User: An arginine stands out on a helix near the end of this target, an Rrf2 family transcriptional regulator from bacteria. How does a minibinder fit around it?

Target: MKISTRSRYGLRLMFELGLRYHEPLVQLKVIADTQQISEKYLSQIIIPLRAAGLVESVRGSQGGYRLAKTPQSITVREVIETLEGSLYPVDCSDGKECPRQKICPSTSVWTRLGDKIIETLDAITLENMIEDYRNRISADLAFDI

Starting binder: GREEALRELDRLFRLLFRVVREFVEAEMRGDEAEKERKRREIAKIDNQIVNVLYDNGMGSPAVIEAIRQMLRAAARRYREEWRRRQ

Predicted structure:
């Protein structure tokens, strides 16, 4: 199972908005430069994030964005699910119809895996990611001096 | 506001440079227990500086790197000073 480039870059976009949560707005160009992702690609990723109510734009700000909710209230699960769709490994494990669901010997395996993925990603907030980043860069300082 | 953030940063930087000097002195005399205590103290103060910078819209990767360079230069100076006193 691989997490897509779209999801990895989307999470980095959300991370930057969270890191700058106290700024009134953040330009996509700033995020593009900081994260080394093309501005064009970020503009594509941000569309579903806005539609899901995770990001908002300010009309008349010409490319300014901010988080729609606090970093403490946004989970990694919400971000990844918005960008990937279902987090279940197979269609029949996420409640979609499968003609063999009652007799398929592997259905409970995939359902249990999907449940664990959801549980894991729900436990991680953007705020957790921001705190971990800040702690990590500070903890390494004495090895660098 | 911004003026208060700058005063807090000034206080935190003065504290940080003092603790970096203490870290270097412990390092140079081989006091590993004191060196480790100062390493943790450095990390704590640096984290406070980073948080103040970002919370006030003053933080960026470039700003953090400039701070790192300043601290590296200070540590080199403190090591040289210590050696000259031997």
């Amino acid at each position: 199972m691989k997490i897509s480039t779209r999801s990895r870059y989307g999470l980095r976009l959300m991370f930057e908005l969270g890191l700058r949560y106290h700024e009134p707005l953040v330009q996509l160009k700033v995020i593009a430069d900081t994260q080394q992702i093309s501005e064009k690609y970020l503009s594509q990723i941000i569309i579903p994030l806005r539609a899901a109510g995770l990001v908002e734009s300010v009309r008349g700000s010409q490319g300014g964005y901010r988080l729609a909710k606090t970093p403490q209230s946004i989970t990694v699960r919400e971000v990844i699910e918005t960008l990937e769709g279902s987090l279940y490994p197979v269609d029949c494990s996420d409640g979609k119809e499968c003609p063999r669901q009652k007799i398929c010997p592997s259905t409970s395996v995939w359902t249990r895996l999907g449940d664990k993925i959801i549980e894991t990603l729900d436990a991680i907030t953007l705020e957790n990611m921001i705190e971990d980043y800040r702690n990590r860069i500070s903890a390494d300082l004495a090895f660098d001096i | 506001g911004r003026e208060e953030a700058l005063r807090e940063l000034d206080r935190l930087f003065r504290l940080l440079f003092r603790v970096v000097r203490e870290f270097v002195e412990a390092e140079m005399r081989g006091d590993e227990a004191e060196k480790e205590r100062k390493r943790r103290e450095i990390a704590k103060i640096d984290n406070q500086i980073v948080n103040v910078l970002y919370d006030n819209g003053m933080g960026s990767p470039a700003v953090i790197e400039a701070i790192r360079q300043m601290l590296r230069a200070a540590a080199r100076r403190y090591r040289e000073e210590w050696r000259r006193r031997q």

Expert: The binder's second helix lies against that residue, target Arg134, while its first and third helices reach the target's tail. All structures here are computed models, and all binding outcomes are predictions rather than measurements.

User: Taking the best design so far as the parent each time, how does the binder's Asp46 to Arg variant compare?

Expert: It is predicted to bind more weakly. Asp46 hydrogen-bonds to target Ser138 and rests against Ser138 and Leu141. The variant has no reliable pose, perhaps because arginine is too long for this spot.

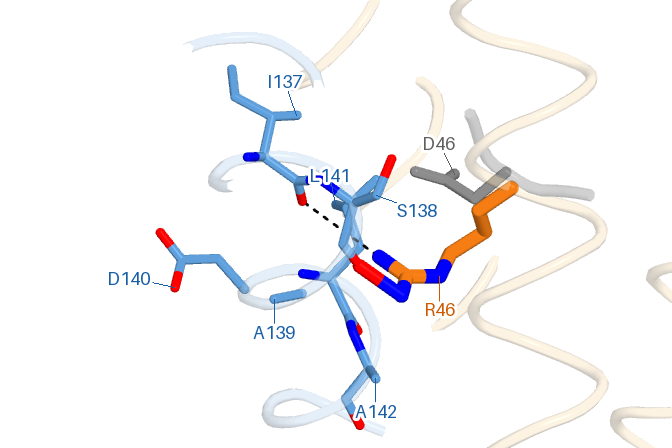
Asp46 to Arg near target Ser138 and Leu141, with the old side chain gray, the new one orange and target residues blue. Here and below, any dashes link polar atoms that lie close in one sampled model; only those that persist from model to model count as bonds in the text.

User: Arg39 to His: keep or toss?

Expert: Toss; predicted binding worsens. Arg39 hydrogen-bonds to the backbone of target Ala139 and lies along Ala142 and Phe143. The variant's placement is uncertain, but histidine plausibly lacks the reach.

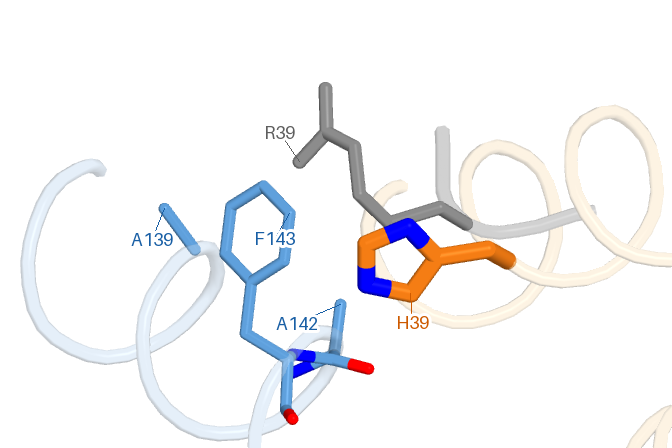
Arg39 to His beside target Ala139, Ala142 and Phe143.

User: What's the effect of Val20 to Ala with Asn47 to Gln?

Expert: Negative, by prediction. Val20 touches target Ile145, and Asn47 hydrogen-bonds with target Arg134, Asn135 and Ser138. No dependable complex emerges, and either change could be responsible.

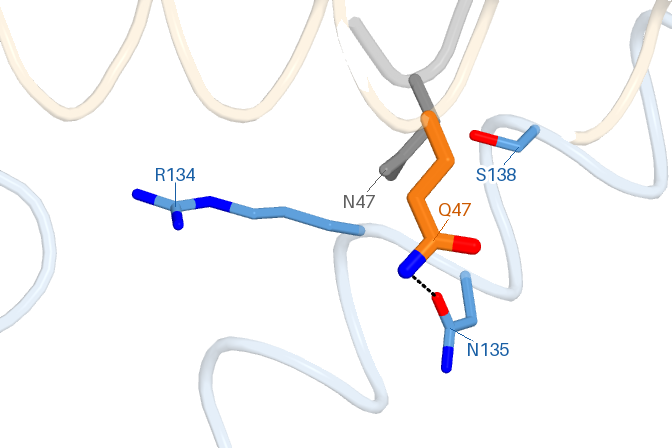
Asn47 to Gln near target Arg134, Asn135 and Ser138.

User: After Tyr54 to Asn, how well does this binder bind?

Expert: Probably less well, as the model has it. The tyrosine ring lies against target Leu19 and Arg134. Small, polar asparagine presumably cannot cover that surface, and the variant finds no clear pose.

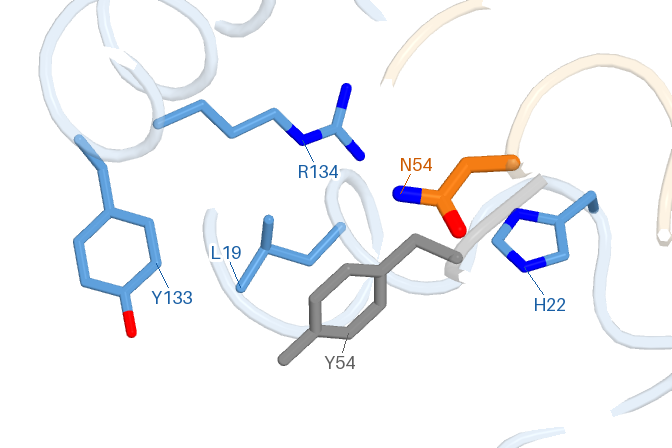
Tyr54 to Asn near target Leu19 and Arg134.

User: Is Arg79 to Met harmful or helpful?

Expert: Harmful, the prediction suggests. Arg79 hydrogen-bonds to the backbone of Ile145, the target's last residue. Methionine's side chain cannot donate that bond, which may be why the pose becomes uncertain.

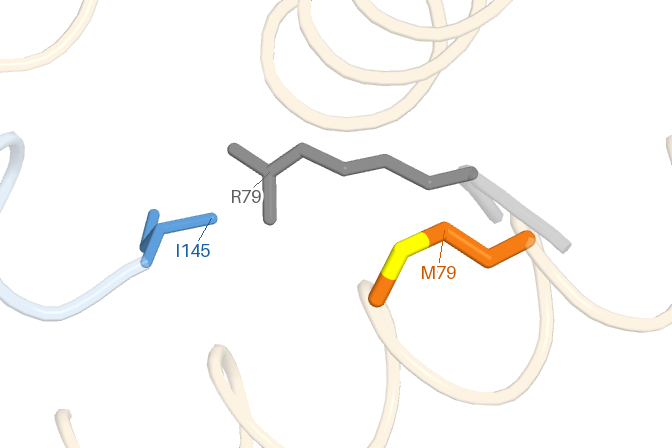
Arg79 to Met beside target Ile145.

User: Describe how the Asn47 to Leu variant binds compared with the parent.

Expert: It is predicted to bind more tightly, and becomes the parent. Leucine gives up asparagine's hydrogen bonds to target Arg134 and Asn135 and nestles against both instead, while its backbone still bonds to Ser138. Polar residues have carbon-rich stems, and covering these seems worth more than the lost bonds.

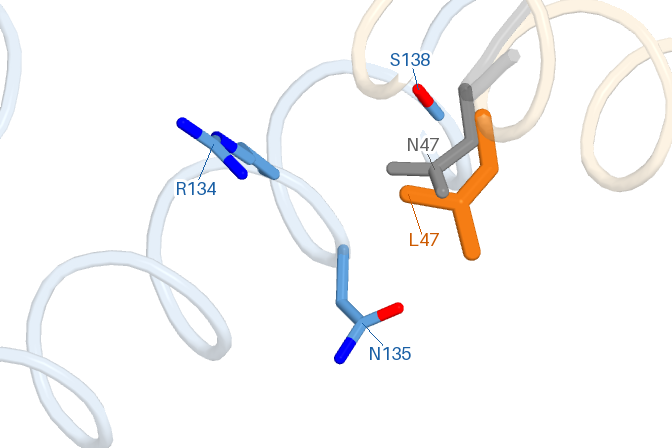
Asn47 to Leu beside target Arg134, Asn135 and Ser138.

User: Phe23 to Tyr with Arg39 to Phe: keep or toss?

Expert: Toss; predicted binding worsens sharply. In the parent, Phe23 contacts target Ala142 and Ile145, and Arg39 contacts Ala142 and Phe143. The variant cannot be placed reliably. A hydroxyl in a greasy patch or a rigid ring replacing a flexible chain could each be the cause.

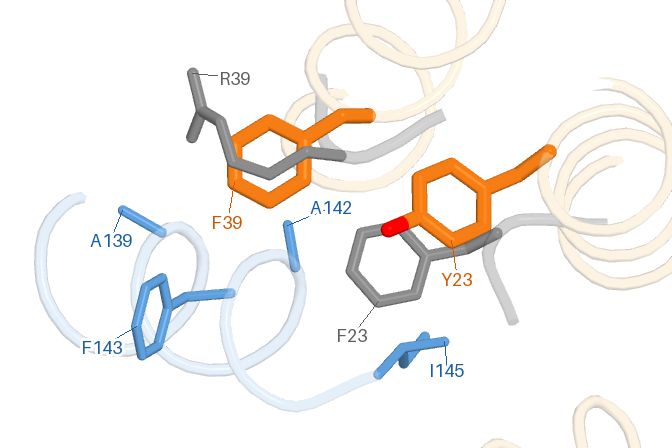
Arg39 to Phe and Phe23 to Tyr near target Ala142, Phe143 and Ile145.

User: What's the effect of Glu22 to Leu with Val50 to Ile?

Expert: Positive, and strongly so in the prediction; both carry forward. Val50 touches only target Arg134, whereas isoleucine also reaches Ile137 and Ser138. Binder position 22 makes no lasting contact either way. Better filling at 50 is a plausible explanation, but neither change is tested alone.

Other contacts shift too. Binder Arg39 gains hydrogen bonds to the backbone of target Ala142 and Phe143, and binder Ile42 moves from Leu141 to Ala142. Binder Val20 leaves target Ile145, and Phe23 leaves Ala142.

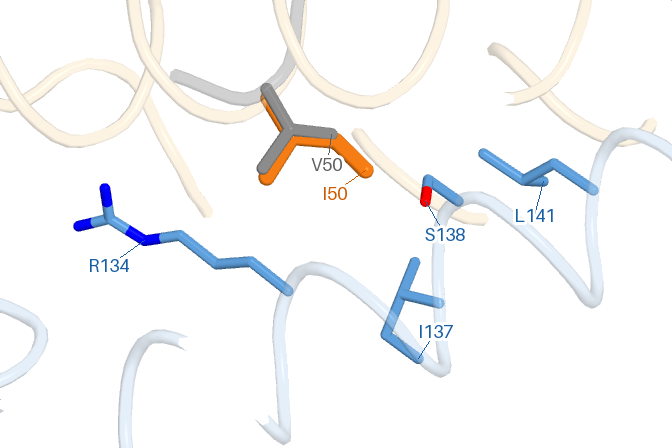
Val50 to Ile among target Arg134, Ile137, Ser138 and Leu141.

User: After Phe23 to Leu and Arg68 to Val, how well does it bind?

Expert: Probably far less well, going by the model. Leucine loses phenylalanine's contact with target Ile145. Valine still touches target Leu141 but forfeits arginine's salt bridges to Asp140 and Asp144. Binder Arg39 also loses its hydrogen bonds, though Ile42 picks up Ile145. The target's acidic tail likely favors a positive partner, but the two changes cannot be separated.

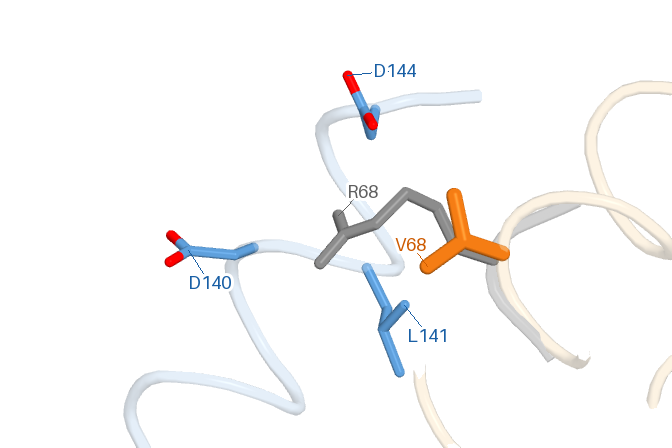
Arg68 to Val near target Asp140, Leu141 and Asp144.

User: Is Ile50 to Pro harmful or helpful?

Expert: Very harmful, by prediction. Isoleucine fits against target Arg134, Ile137 and Ser138, while the proline variant has no trustworthy pose. Proline lacks the backbone hydrogen a helix needs, so it probably distorts the binder's main contact helix.

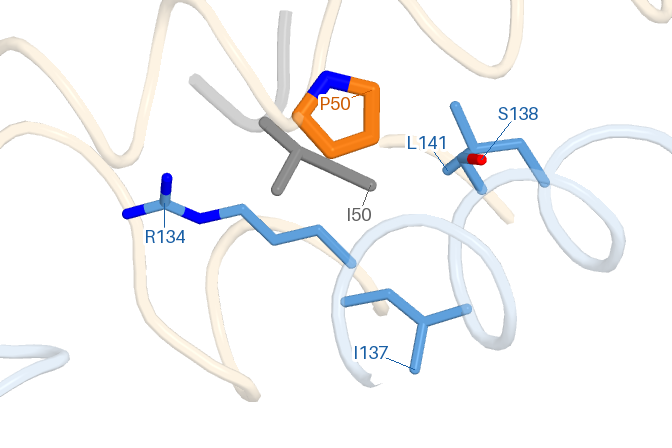
Ile50 to Pro near target Arg134, Ile137 and Ser138.

User: How does the variant with Ala43 to His and Leu47 to Trp compare?

Expert: It is expected to bind more weakly. Ala43 only grazes the target, whereas histidine hydrogen-bonds to target Asn135 and Ser138 and presses on Ala139. Tryptophan keeps leucine's contacts with target Arg134 and Asn135 and adds Glu131. These added contacts don't explain the decline; crowding by one or both rings is a possibility.

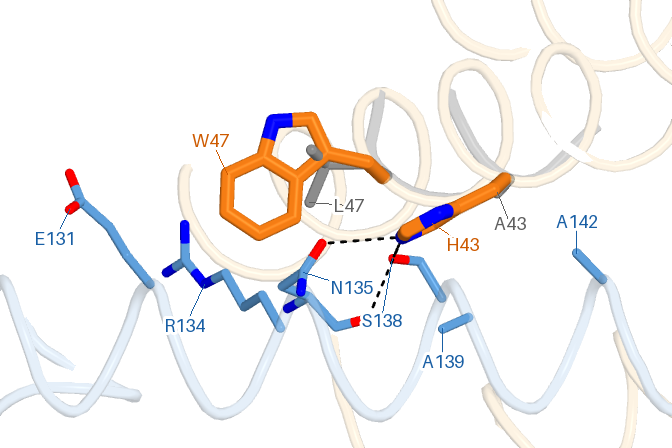
Leu47 to Trp and Ala43 to His along target Glu131, Arg134, Asn135, Ser138 and Ala139.

User: Arg79 to Val: keep or toss?

Expert: Toss; computed binding worsens greatly. Valine, like methionine, cannot supply arginine's hydrogen bond to target Ile145, and again the pose is unresolved. Together they suggest that the end of the target chain needs a long hydrogen-bond donor.

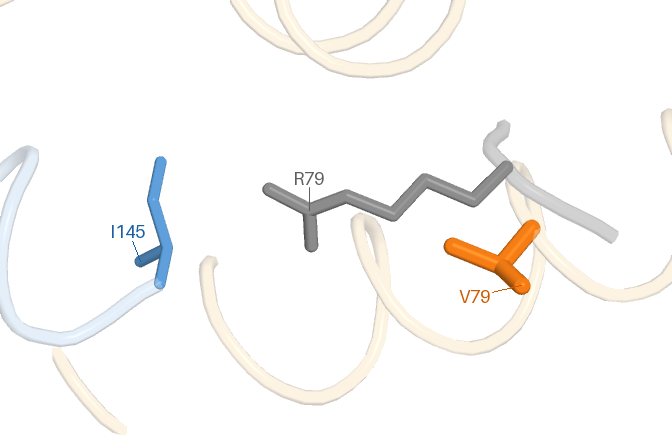
Arg79 to Val near target Ile145.

User: What's the effect of Ile67 to Val?

Expert: Neutral, in the prediction, so the parent stays. Either side chain just brushes target Leu141, so one carbon fewer seems to matter little. Binder Asp46 gains a hydrogen bond to the backbone of target Ala142, without evident benefit.

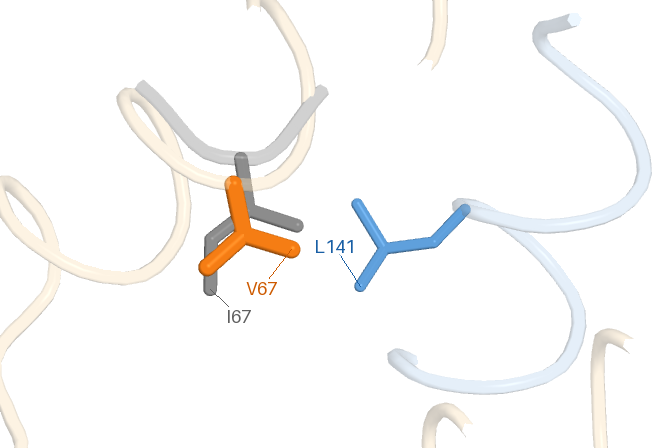
Ile67 to Val beside target Leu141.

User: After Asp46 to Leu and Gly57 to Ala, how well does it bind?

Expert: Probably better, according to the model, and this becomes the parent. Leucine keeps aspartate's contacts with target Ser138 and Leu141 and adds Ala142. In a binder loop, Gly57 skims target His22 and Glu23, while alanine settles against Glu23. Removing a charge from a largely nonpolar patch may help, as may the new methyl group; neither change is isolated.

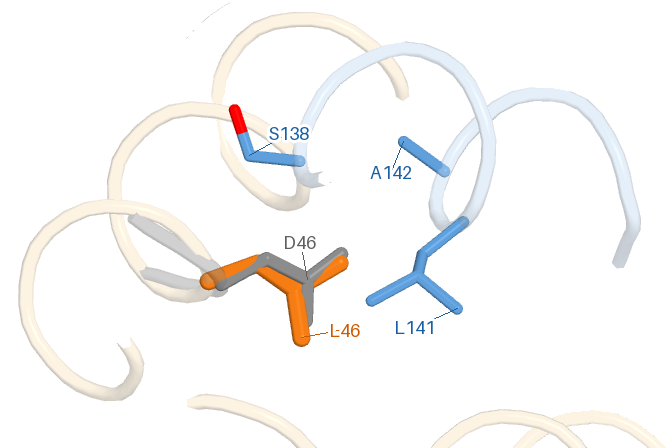
Asp46 to Leu beside target Ser138, Leu141 and Ala142.

User: Is Tyr54 to Arg with Ile64 to Trp harmful or helpful?

Expert: Markedly harmful, the prediction says. Arginine hydrogen-bonds to the backbone of target Gly18, pairs with Glu127 and touches Ile130. But it abandons tyrosine's contact with Leu19 and puts positive charge beside target Arg134, whose salt bridge to binder Asp55 disappears. At 64, tryptophan keeps target Ile137 but loses Leu141. Charge repulsion and poorer packing could both contribute.

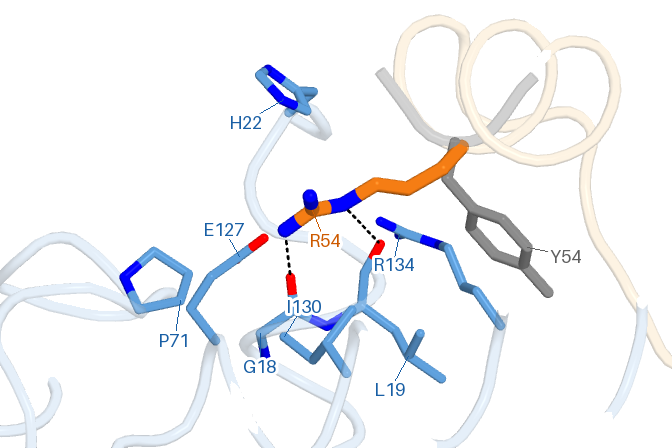
Tyr54 to Arg among target Gly18, Leu19, Glu127, Ile130 and Arg134.

User: Describe how the Leu46 to Arg variant binds compared with the parent.

Expert: It is predicted to bind much more weakly. Arginine hydrogen-bonds to the backbone of target Ile137 and Ser138 but loses leucine's packing on Leu141 and Ala142. Binder Arg39 also lets go of much of its hold on target Ala142 and Phe143. New contacts from binder Leu47 to Ser138 and Ala75 to Ile145 apparently don't compensate. Arginine trails both aspartate and leucine here, suggesting that a long, positive side chain fits poorly.

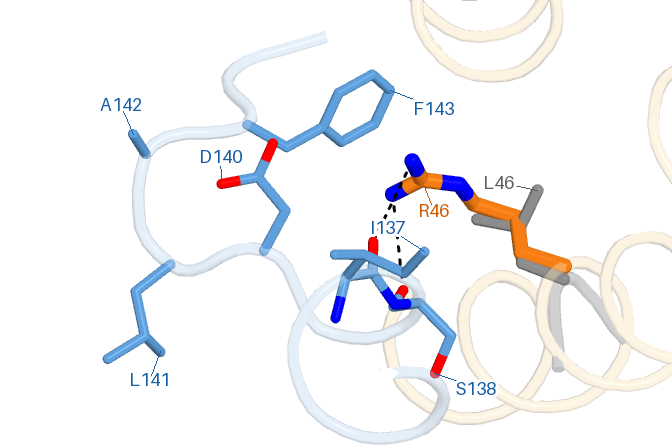
Leu46 to Arg near target Ile137, Ser138, Leu141 and Ala142.

User: Which design comes out best?

Expert: The one carrying Glu22 to Leu, Asp46 to Leu, Asn47 to Leu, Val50 to Ile and Gly57 to Ala. It is predicted to bind far better than the start, with a confidently modelled interface.

Final binder: GREEALRELDRLFRLLFRVVRLFVEAEMRGDEAEKERKRREIAKILLQIINVLYDNAMGSPAVIEAIRQMLRAAARRYREEWRRRQ

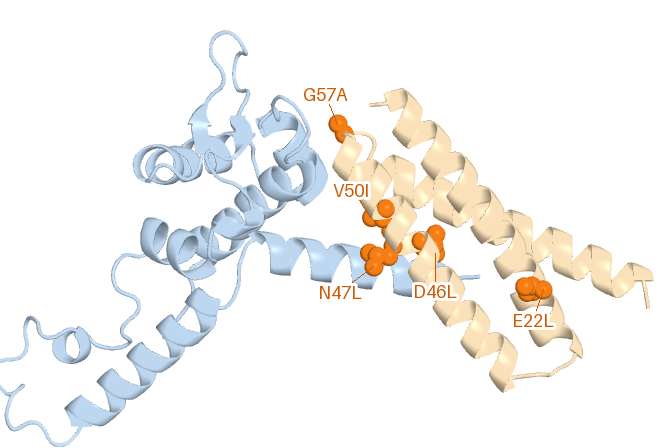
The final complex, with the target pale blue, the binder pale orange and side chains that differ from the start as orange spheres.

User: What does this target want from a binder?

Expert: The predictions favor a nonpolar core with polar anchors at its edges. Binder Leu46, Leu47 and Ile50 cover the target helix from Arg134 to Ala142, flanked by Ile42 and Ile64; only the gain from Leu47 is shown in isolation. Around target Arg134, the favored arrangement is the ring of Tyr54, a hydrogen bond from Asn51 and the negative charge of Asp55.

At the target's tail, the models favor arginines: binder Arg39 and Arg79 for backbone oxygens, and Arg68 and Arg72 for the aspartates. Binder Phe23 and Leu71 provide nonpolar cover for target Ile145.

The predictions argue against arginine at binder position 46, proline at 50, and giving up Arg39, Tyr54 or Arg79. Less certainly, since these come from paired changes, they discourage bulky rings at 43, 47 and 64, positive charge at 54, and replacing Phe23 or Arg68.